Editing a nanobody against a DUF306 protein

The target is a DUF306 domain-containing protein from Pseudomonadota: MFNRTAKLTGMMILALMLTGCVSSGGIDPAVGNWNVVAVSALGTDEQTIVINNDMTGLLKAQGQDFTLRNVVSDSGALTFDVTFSIQGIDISAKFMGAIDGDAIKGELVTQFGNASVTGSRES

The starting nanobody, numbered sequentially along its chain: QVQLVESGGGLVQPGGSLRLSCAASRSLFSLYIVGWYRQAPGKERESVASHITPDRTLYADSVKGRFTISRDNAKNTVYLQMNSLKPEDTAVYYCTTLDPILLPESWGQGTQVTVSS

Modelled complex:
Amino acid sequence: MFNRTAKLTGMMILALMLTGCVSSGGIDPAVGNWNVVAVSALGTDEQTIVINNDMTGLLKAQGQDFTLRNVVSDSGALTFDVTFSIQGIDISAKFMGAIDGDAIKGELVTQFGNASVTGSRES
Amino acid sequence: QVQLVESGGGLVQPGGSLRLSCAASRSLFSLYIVGWYRQAPGKERESVASHITPDRTLYADSVKGRFTISRDNAKNTVYLQMNSLKPEDTAVYYCTTLDPILLPESWGQGTQVTVSS
């Protein structure tokens, strides 16, 4: 469910991770804190996308944290859902984007319009 | 960034009517969700009405059937028609906008509505 590296056997983790797996011990390249800029017809906003090792996460915007759902990272593609509950109104959004090293790019898609999202991994 | 200016508040007797207006500073006004909140003394701020889409408006249960939100995008203006006013409607009323994509909110300074005989 969450700790993939911890679920490998203790004494076999090092050997298995070195012999048959991708580098970095099974840590997904999307994991991390991402500083992004979102741009729409109404303006721009600086946001943070947090992806945890167990594929949970947060979108931080406007001084609030919004829990991510359905985080999927596959072959450089990153998608997730988020609901913004603001002023008693729920706004559903979907992020569809890609990770390339320390760069992130994608779109935040809502029924009210889209925002382009670009940014980088927090150092 | 949206500047909001409310007008139309005042003193009215129970059973009376008032129409609140809120002028917005932006020509892209039609892309914002707009609404009205109120705050009575000693109470939390509460949503009164929201105009989310042309087909979706929300009202607090306490005002349904008495209050109507509307908007005129050509004039960058949102309205709250308040009928059958009660002493419980006494509050400062705030006009709001929400950018539904990037989430910034804007709030007016508020206009006082007092319902008293």
């Amino acid at each position: 469910m969450f700790n993939r590296t911890a679920k490998l056997t203790g004494m076999m983790i090092l050997a298995l991770m070195l012999t048959g797996c991708v580098s970095s011990g099974g840590i997904d390249p999307a994991v991390g804190n991402w500083n992004v800029v979102a741009v729409s017809a109404l303006g721009t906003d600086e946001q943070t996308i947090v992806i945890n090792n167990d594929m949970t996460g947060l979108l931080k915007a406007q001084g609030q944290d919004f829990t991510l759902r359905n985080v999927v990272s596959d072959s450089g593609a990153l998608t997730f859902d988020v609901t913004f509950s603001i002023q008693g109104i729920d706004i559903s959004a979907k992020f569809m984007g890609a990770i390339d090293g320390d760069a992130i790019k994608g779109e935040l898609v809502t029924q009210f319009g889209n925002a382009s999202v670009t940014g980088s991994r927090e150092s | 960034q949206v500047q909001l200016v409310e007008s139309g508040g005042g003193l009215v007797q129970p059973g009376g009517s008032l129409r609140l207006s809120c002028a917005a500073s932006r020509s892209l006004f039609s892309l914002y969700i707009v609404g009205w909140y109120r705050q009575a003394p000693g109470k939390e701020r509460e949503s009164v009405a929201s105009h989310i889409t042309p087909d979706r408006t929300l009202y607090a249960d306490s005002v349904k059937g008495r209050f109507t939100i509307s908007r005129d995008n050509a004039k960058n203006t949102v309205y709250l028609q308040m009928n059958s006013l009660k002493p419980e409607d006494t509050a400062v009323y705030y006009c709001t906008t929400l950018d539904p994509i990037l989430l910034p909110e804007s709030w007016g300074q508020g206009t006082q509505v007092t319902v008293s005989s």

All structures and binding changes here are computed, and none has been checked by experiment.

The first variant combines I33M, T96L and L102Y. In the nanobody, CDR1's I33 rests on target I89 and F112, while in CDR3, T96 grazes target Q87 and L102 lies across target A38, S40, G43, T44 and D45. Predicted binding is greatly reduced. No reliable complex emerges, so the responsible edit cannot be identified, and the starting design remains the incumbent.

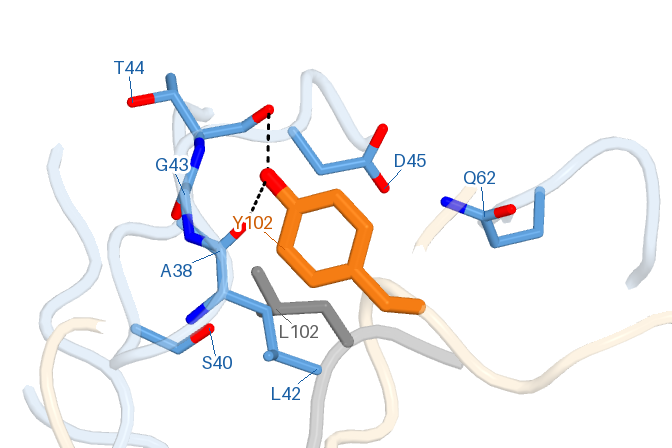
L102Y near target A38, S40 and D45, with the old side chain gray, the new one orange and target residues blue. Each close-up shows one of several predicted models, with close polar atoms joined by dashes; the text goes by what most predictions agree on, which may be fewer bonds.

Next come D99A and L103V in CDR3, where D99 touches target L42 and L103 sits against target F66, F84 and I86. The calculation strongly disfavors the pair and cannot place the nanobody with confidence. Both side chains shrink, and valine may be too short for that hydrophobic patch.

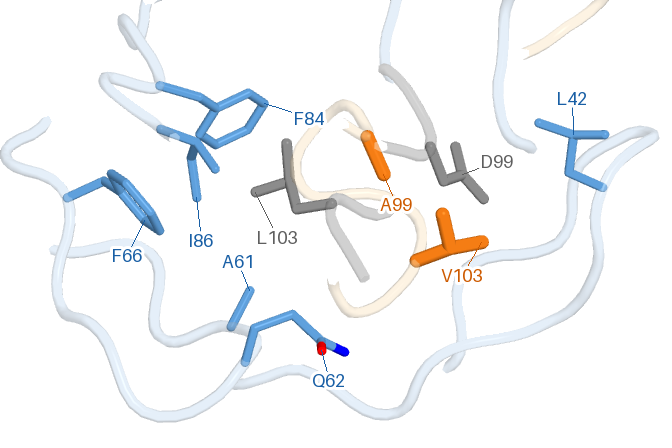
L103V and D99A, laid onto the earlier design's pose, with target L42, F66, F84 and I86.

I101Y and E105Q alter a CDR3 isoleucine lying on target S40, F112, G113 and A115, and a glutamate hydrogen-bonded to target Q87. This variant is predicted to bind far worse. Its pose is uncertain, leaving open whether the added bulk or the lost charge matters.

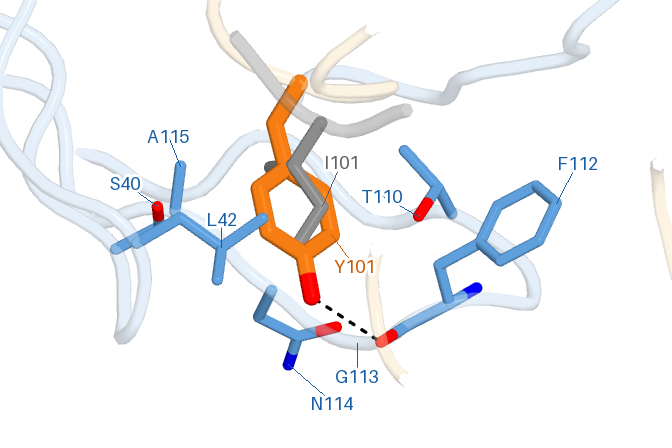
I101Y beside target S40, F112, G113 and A115.

L31I changes a CDR1 contact with target L42, and L102G strips away the side chain spanning target A38 to D45. By the model, the result is much less likely to bind. There is no trustworthy pose, though glycine would be expected to leave a gap and loosen the loop.

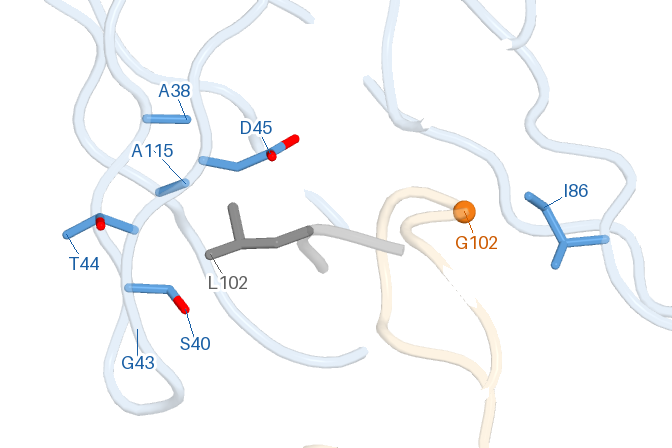
L102G, laid onto the earlier design's pose, with target A38, S40, T44 and D45.

T53N replaces a CDR2 contact with target F112, and P104R a CDR3 proline resting on target Q62. Predicted binding is improved, and this variant becomes the incumbent. R104 keeps the Q62 contact, forms a salt bridge with target D45 and hydrogen-bonds to the backbone of target T44, while N53 makes no steady contact. A long, positive side chain reaching an acidic one is the likely gain, although the edits are not tested separately.

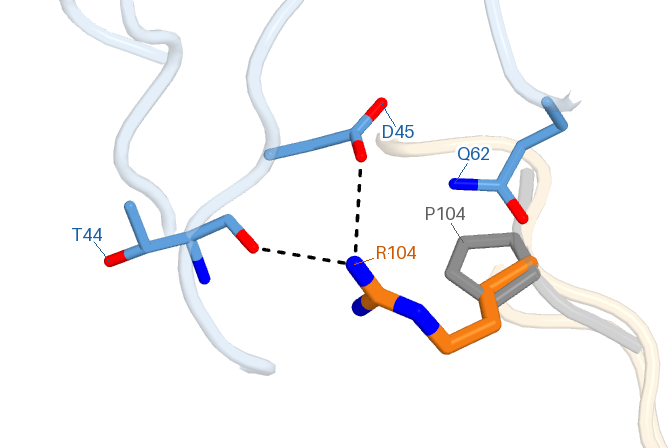
P104R with target T44, D45 and Q62.

L31F enlarges the leucine on target L42, and L102V shortens the one running from target A38 to D45. The variant is heavily disfavored by the calculation. F31 still meets L42, but V102 reaches only A38 and D45, losing target S40, G43 and T44. That thinner coverage may explain the drop.

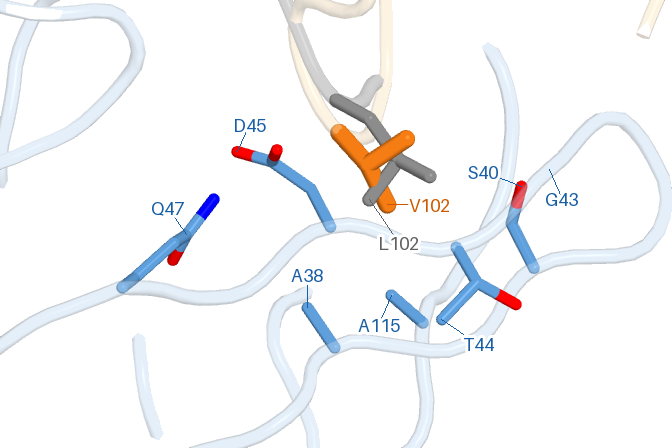
L102V among target A38, S40, G43, T44 and D45.

T96D, L103Y and R104N change the threonine near target Q87, the leucine on target F66 and F84, and the arginine paired with target D45. The prediction is for worse binding. D96 gains a hydrogen bond to Q87 and Y103 one to the backbone of target S85, but N104 retains only target Q62. The new bonds apparently do not make up for losing the links to D45 and T44.

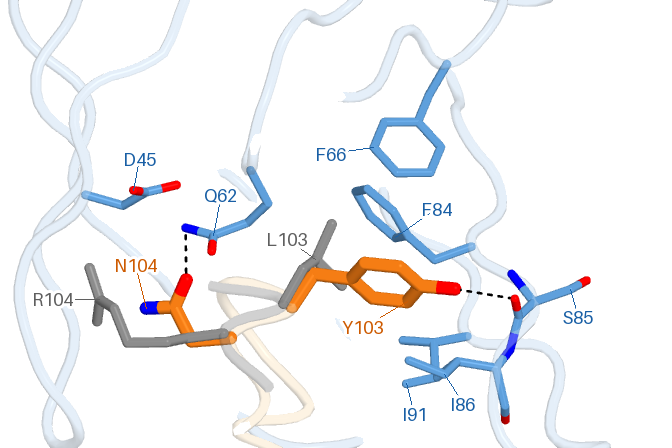
L103Y and R104N with target D45, Q62, F66, F84 and S85.

I101W, L103Y and E105D act on residues touching, respectively, target S40, F112 and G113; F66 and F84; and I86 and Q87. Predicted binding falls sharply. Both rings find contacts, with W101 hydrogen-bonding to the G113 backbone, but the shorter D105 loses its hold on the target. Nanobody I33 also leaves F112, suggesting that the larger rings disturb the surrounding fit.

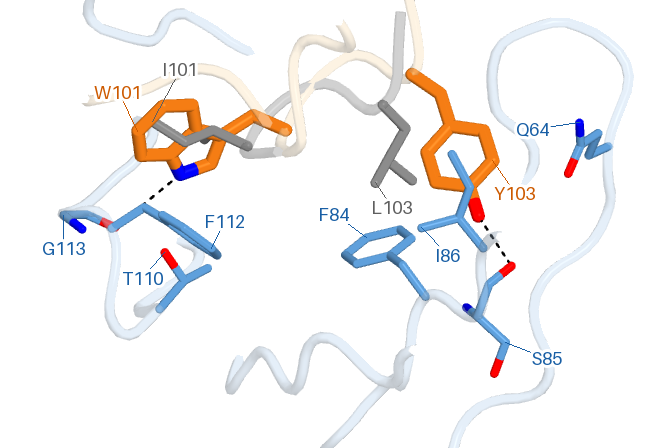
I101W and L103Y with target F84, I86, F112 and G113.

L28W in CDR1 and D99Y both replace contacts with target L42, while L103I reshapes the leucine on target F66 and F84. Predicted binding is essentially unchanged, so the incumbent stays. W28 keeps L42, Y99 hydrogen-bonds to target S40 and the L42 backbone, and I103 adds target A61, Q62 and I86. Other contacts slip, including nanobody I101 on S40, so gains and losses may cancel.

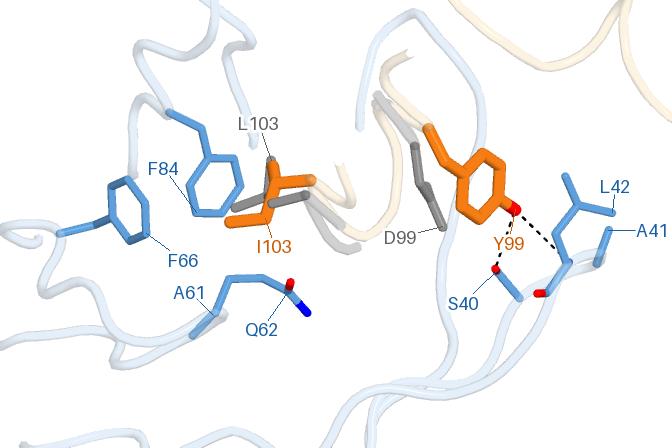
L103I and D99Y with target S40, L42, A61, F66 and F84.

L31V and D99M again alter neighbors of target L42, joined by I33M at the contact with target I89 and F112. The model finds this variant far less likely to bind. As with the earlier variant containing I33M, no dependable pose results, which casts suspicion on that edit without isolating it.

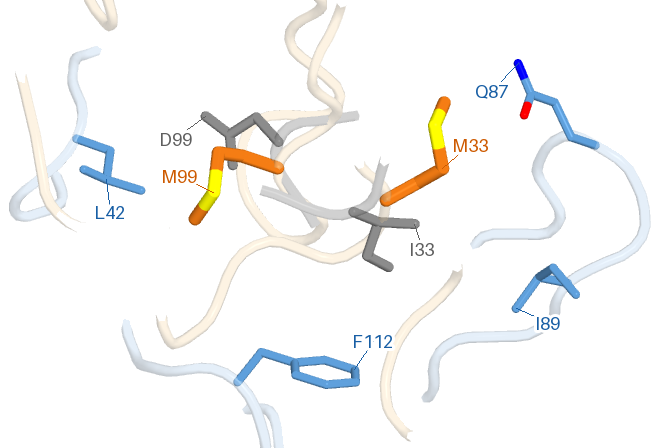
I33M and D99M with target L42, I89 and F112.

L98I modifies a CDR3 contact with target I86 and Q87, and L102K puts a charge on the leucine covering target A38 to D45. Binding is predicted to be much worse. I98 keeps its partners, whereas K102 hydrogen-bonds to the backbone of target L42 and gives up A38, S40 and T44. It touches D45 without forming a salt bridge, so the charge probably offers little in return for the lost packing.

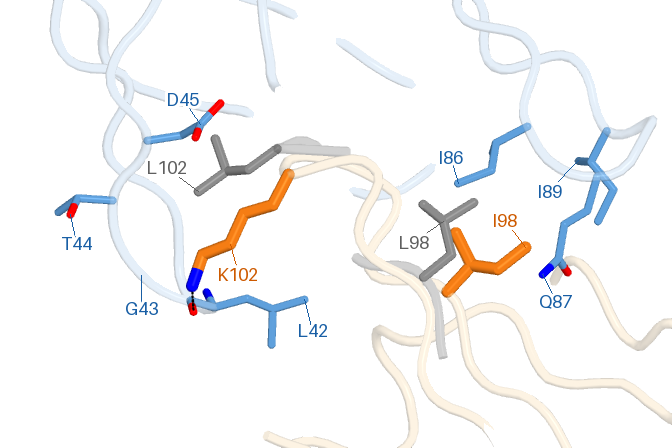
L102K and L98I with target L42, G43, D45, I86 and Q87.

P54A changes a CDR2 residue with no steady contact, D99N the aspartate on target L42, and L102F the same CDR3 leucine. The calculation disfavors the combination. N99 hydrogen-bonds to the L42 backbone, and F102 keeps the leucine's partners while adding target A115. Nanobody L58 loses target I89, but the contacts offer no clear explanation.

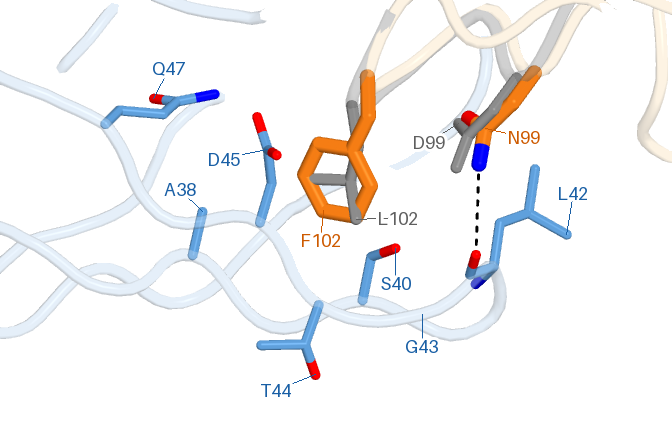
L102F and D99N with target A38, S40, L42, T44 and D45.

S30R and V34M edit CDR1 positions that make no steady contact, and L58K replaces the CDR2 leucine on target I89. This variant is predicted to bind better and takes over as the incumbent. K58 hydrogen-bonds to the backbone of target G88, and nanobody L28 picks up target A41. Lysine plausibly suits an exposed backbone carbonyl on this loop, though R30 and M34, still without steady contacts, could help indirectly.

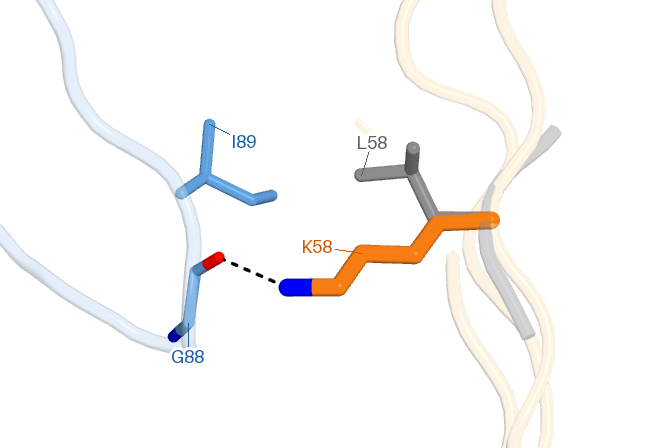
L58K beside target G88 and I89.

P54A, still clear of the target, returns with T96L and T97D, at CDR3 threonines that only brush target Q87. The calculation favors the variant, making it the incumbent. L96 now presses against Q87, as do the nanobody's framework residues Y37 and W107, and Y37 hydrogen-bonds to its backbone. A54 and D97 make no steady contact, so a snugger enclosure of Q87 is the likely benefit. Both P54A and T96L appeared in earlier losing variants, a reminder that a combination's result is no verdict on each edit.

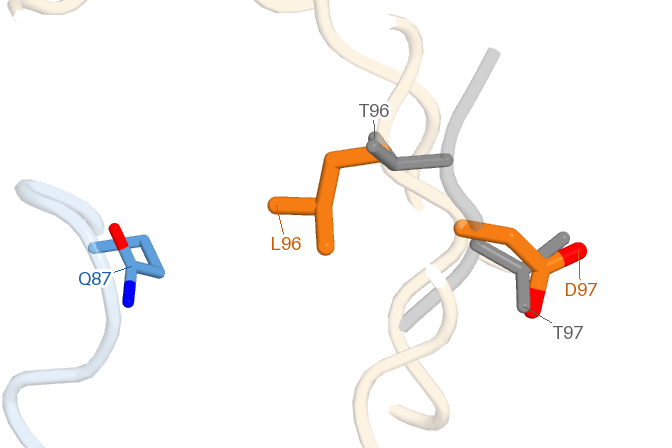
T96L and T97D near target Q87.

I101N, L103F and E105S replace the isoleucine on target S40, F112 and G113, the leucine on target F66, F84 and I86, and the glutamate bonded to target Q87. Predicted binding is severely reduced. N101 hydrogen-bonds to target T110 and G113 but leaves F112, F103 loses F66 and I86, and S105 loses Q87. Nanobody R104's salt bridge also breaks, suggesting a poorer fit along the loop.

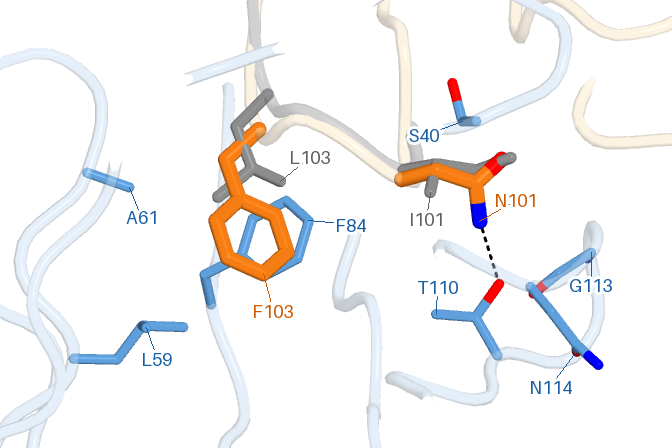
L103F and I101N with target A61, F84, T110 and G113.

N53Q lengthens a residue skimming target Q111 and F112, L98V trims the contact with target I86, and R104N removes the arginine bonded to target T44 and D45. By the model, binding becomes much less likely. Q53 settles on F112 and V98 keeps I86, but N104 hardly reaches the target. Both variants with R104N lose the salt bridge and fare worse, which supports a role for the arginine.

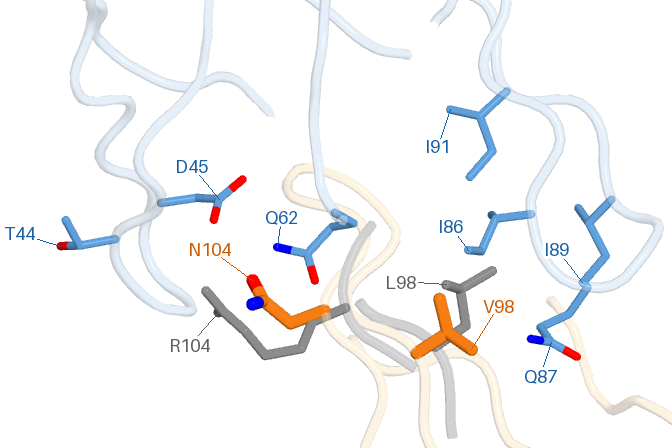
R104N and L98V with target T44, D45, Q62 and I86.

L28A, I33V and L98Y alter hydrophobic contacts with target L42, with I89 and F112, and with I86, respectively. The variant is predicted to bind far worse. No convincing pose is found, so lost packing at the first two positions and crowding at the third are only possibilities.

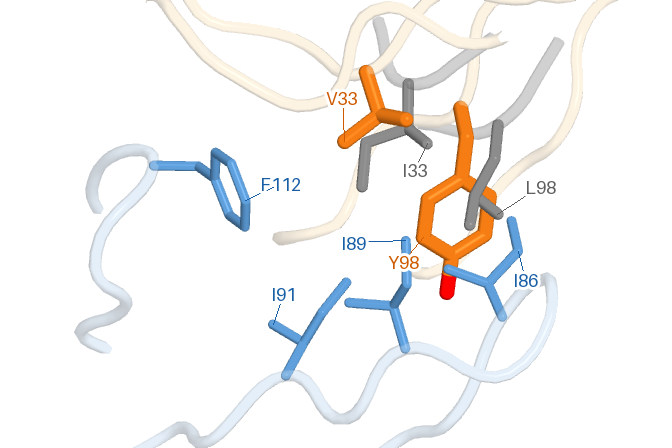
I33V and L98Y with target I86, I89 and F112.

K58Y replaces the lysine bonded to target G88, I101L the isoleucine on target S40, F112 and G113, and L103F the leucine on target F66, F84 and I86. Predicted binding drops steeply. Y58 makes no steady contact, L101 keeps its partners and adds target L42, and F103 trades F66 for target I91. The missing hydrogen bond and the shifted packing may both contribute.

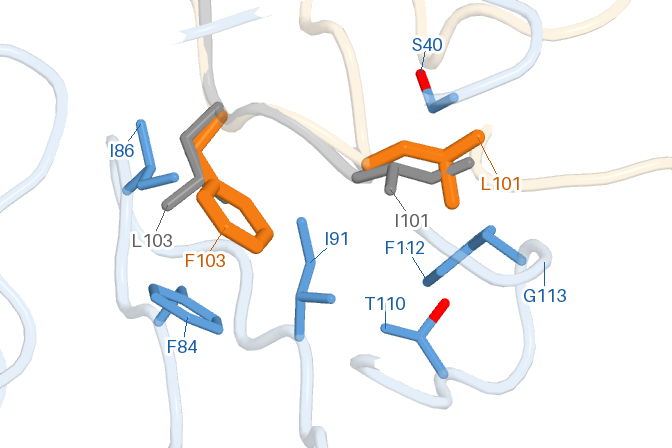
I101L and L103F with target S40, F84, I86, I91 and F112.

The best design carries S30R, V34M, T53N, P54A, L58K, T96L, T97D and P104R. It is predicted to bind far better than the start, with a confidently modelled interface: QVQLVESGGGLVQPGGSLRLSCAASRSLFRLYIMGWYRQAPGKERESVASHINADRTKYADSVKGRFTISRDNAKNTVYLQMNSLKPEDTAVYYCLDLDPILLRESWGQGTQVTVSS

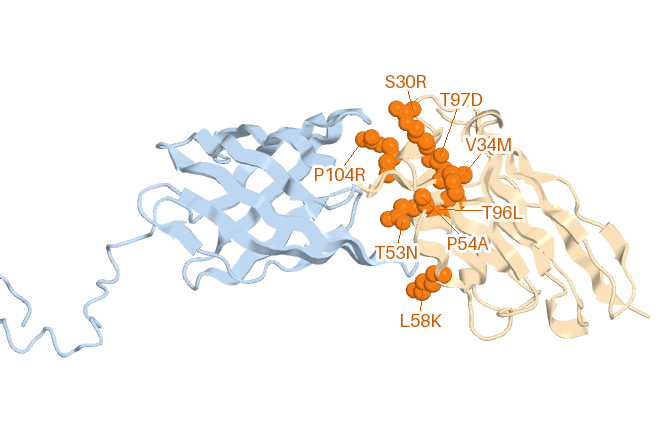
The final complex, with the target pale blue, the nanobody pale orange and side chains that differ from the start as orange spheres.

Against this target, the predictions favor a medium-sized, aliphatic core in CDR3. Nanobody I101 lies on target S40, F112 and G113, L102 spans target A38 and G43 to D45, and L103 meets target F66, F84 and I86. Isoleucine at 103 appears tolerable, but every variant with a smaller, aromatic or polar residue in this core fares worse. The flanking hydrophobic contacts also seem worth keeping: nanobody L28, L31 and Y32 on target L42, I33 on target I89 and F112, and L98 on target I86. Aromatic residues at nanobody 28 and 99 are accepted in one variant, without a net gain.

Around that core, the predictions favor long polar side chains: nanobody R104 reaching target D45 and T44, K58 reaching the backbone of target G88, and E105 bonding to target Q87, which nanobody Y37, L96 and W107 help enclose. They argue against shortening R104 or E105, replacing I33, or trading core packing for extra hydrogen bonds. Since every variant combines edits, these preferences for individual positions remain inferences.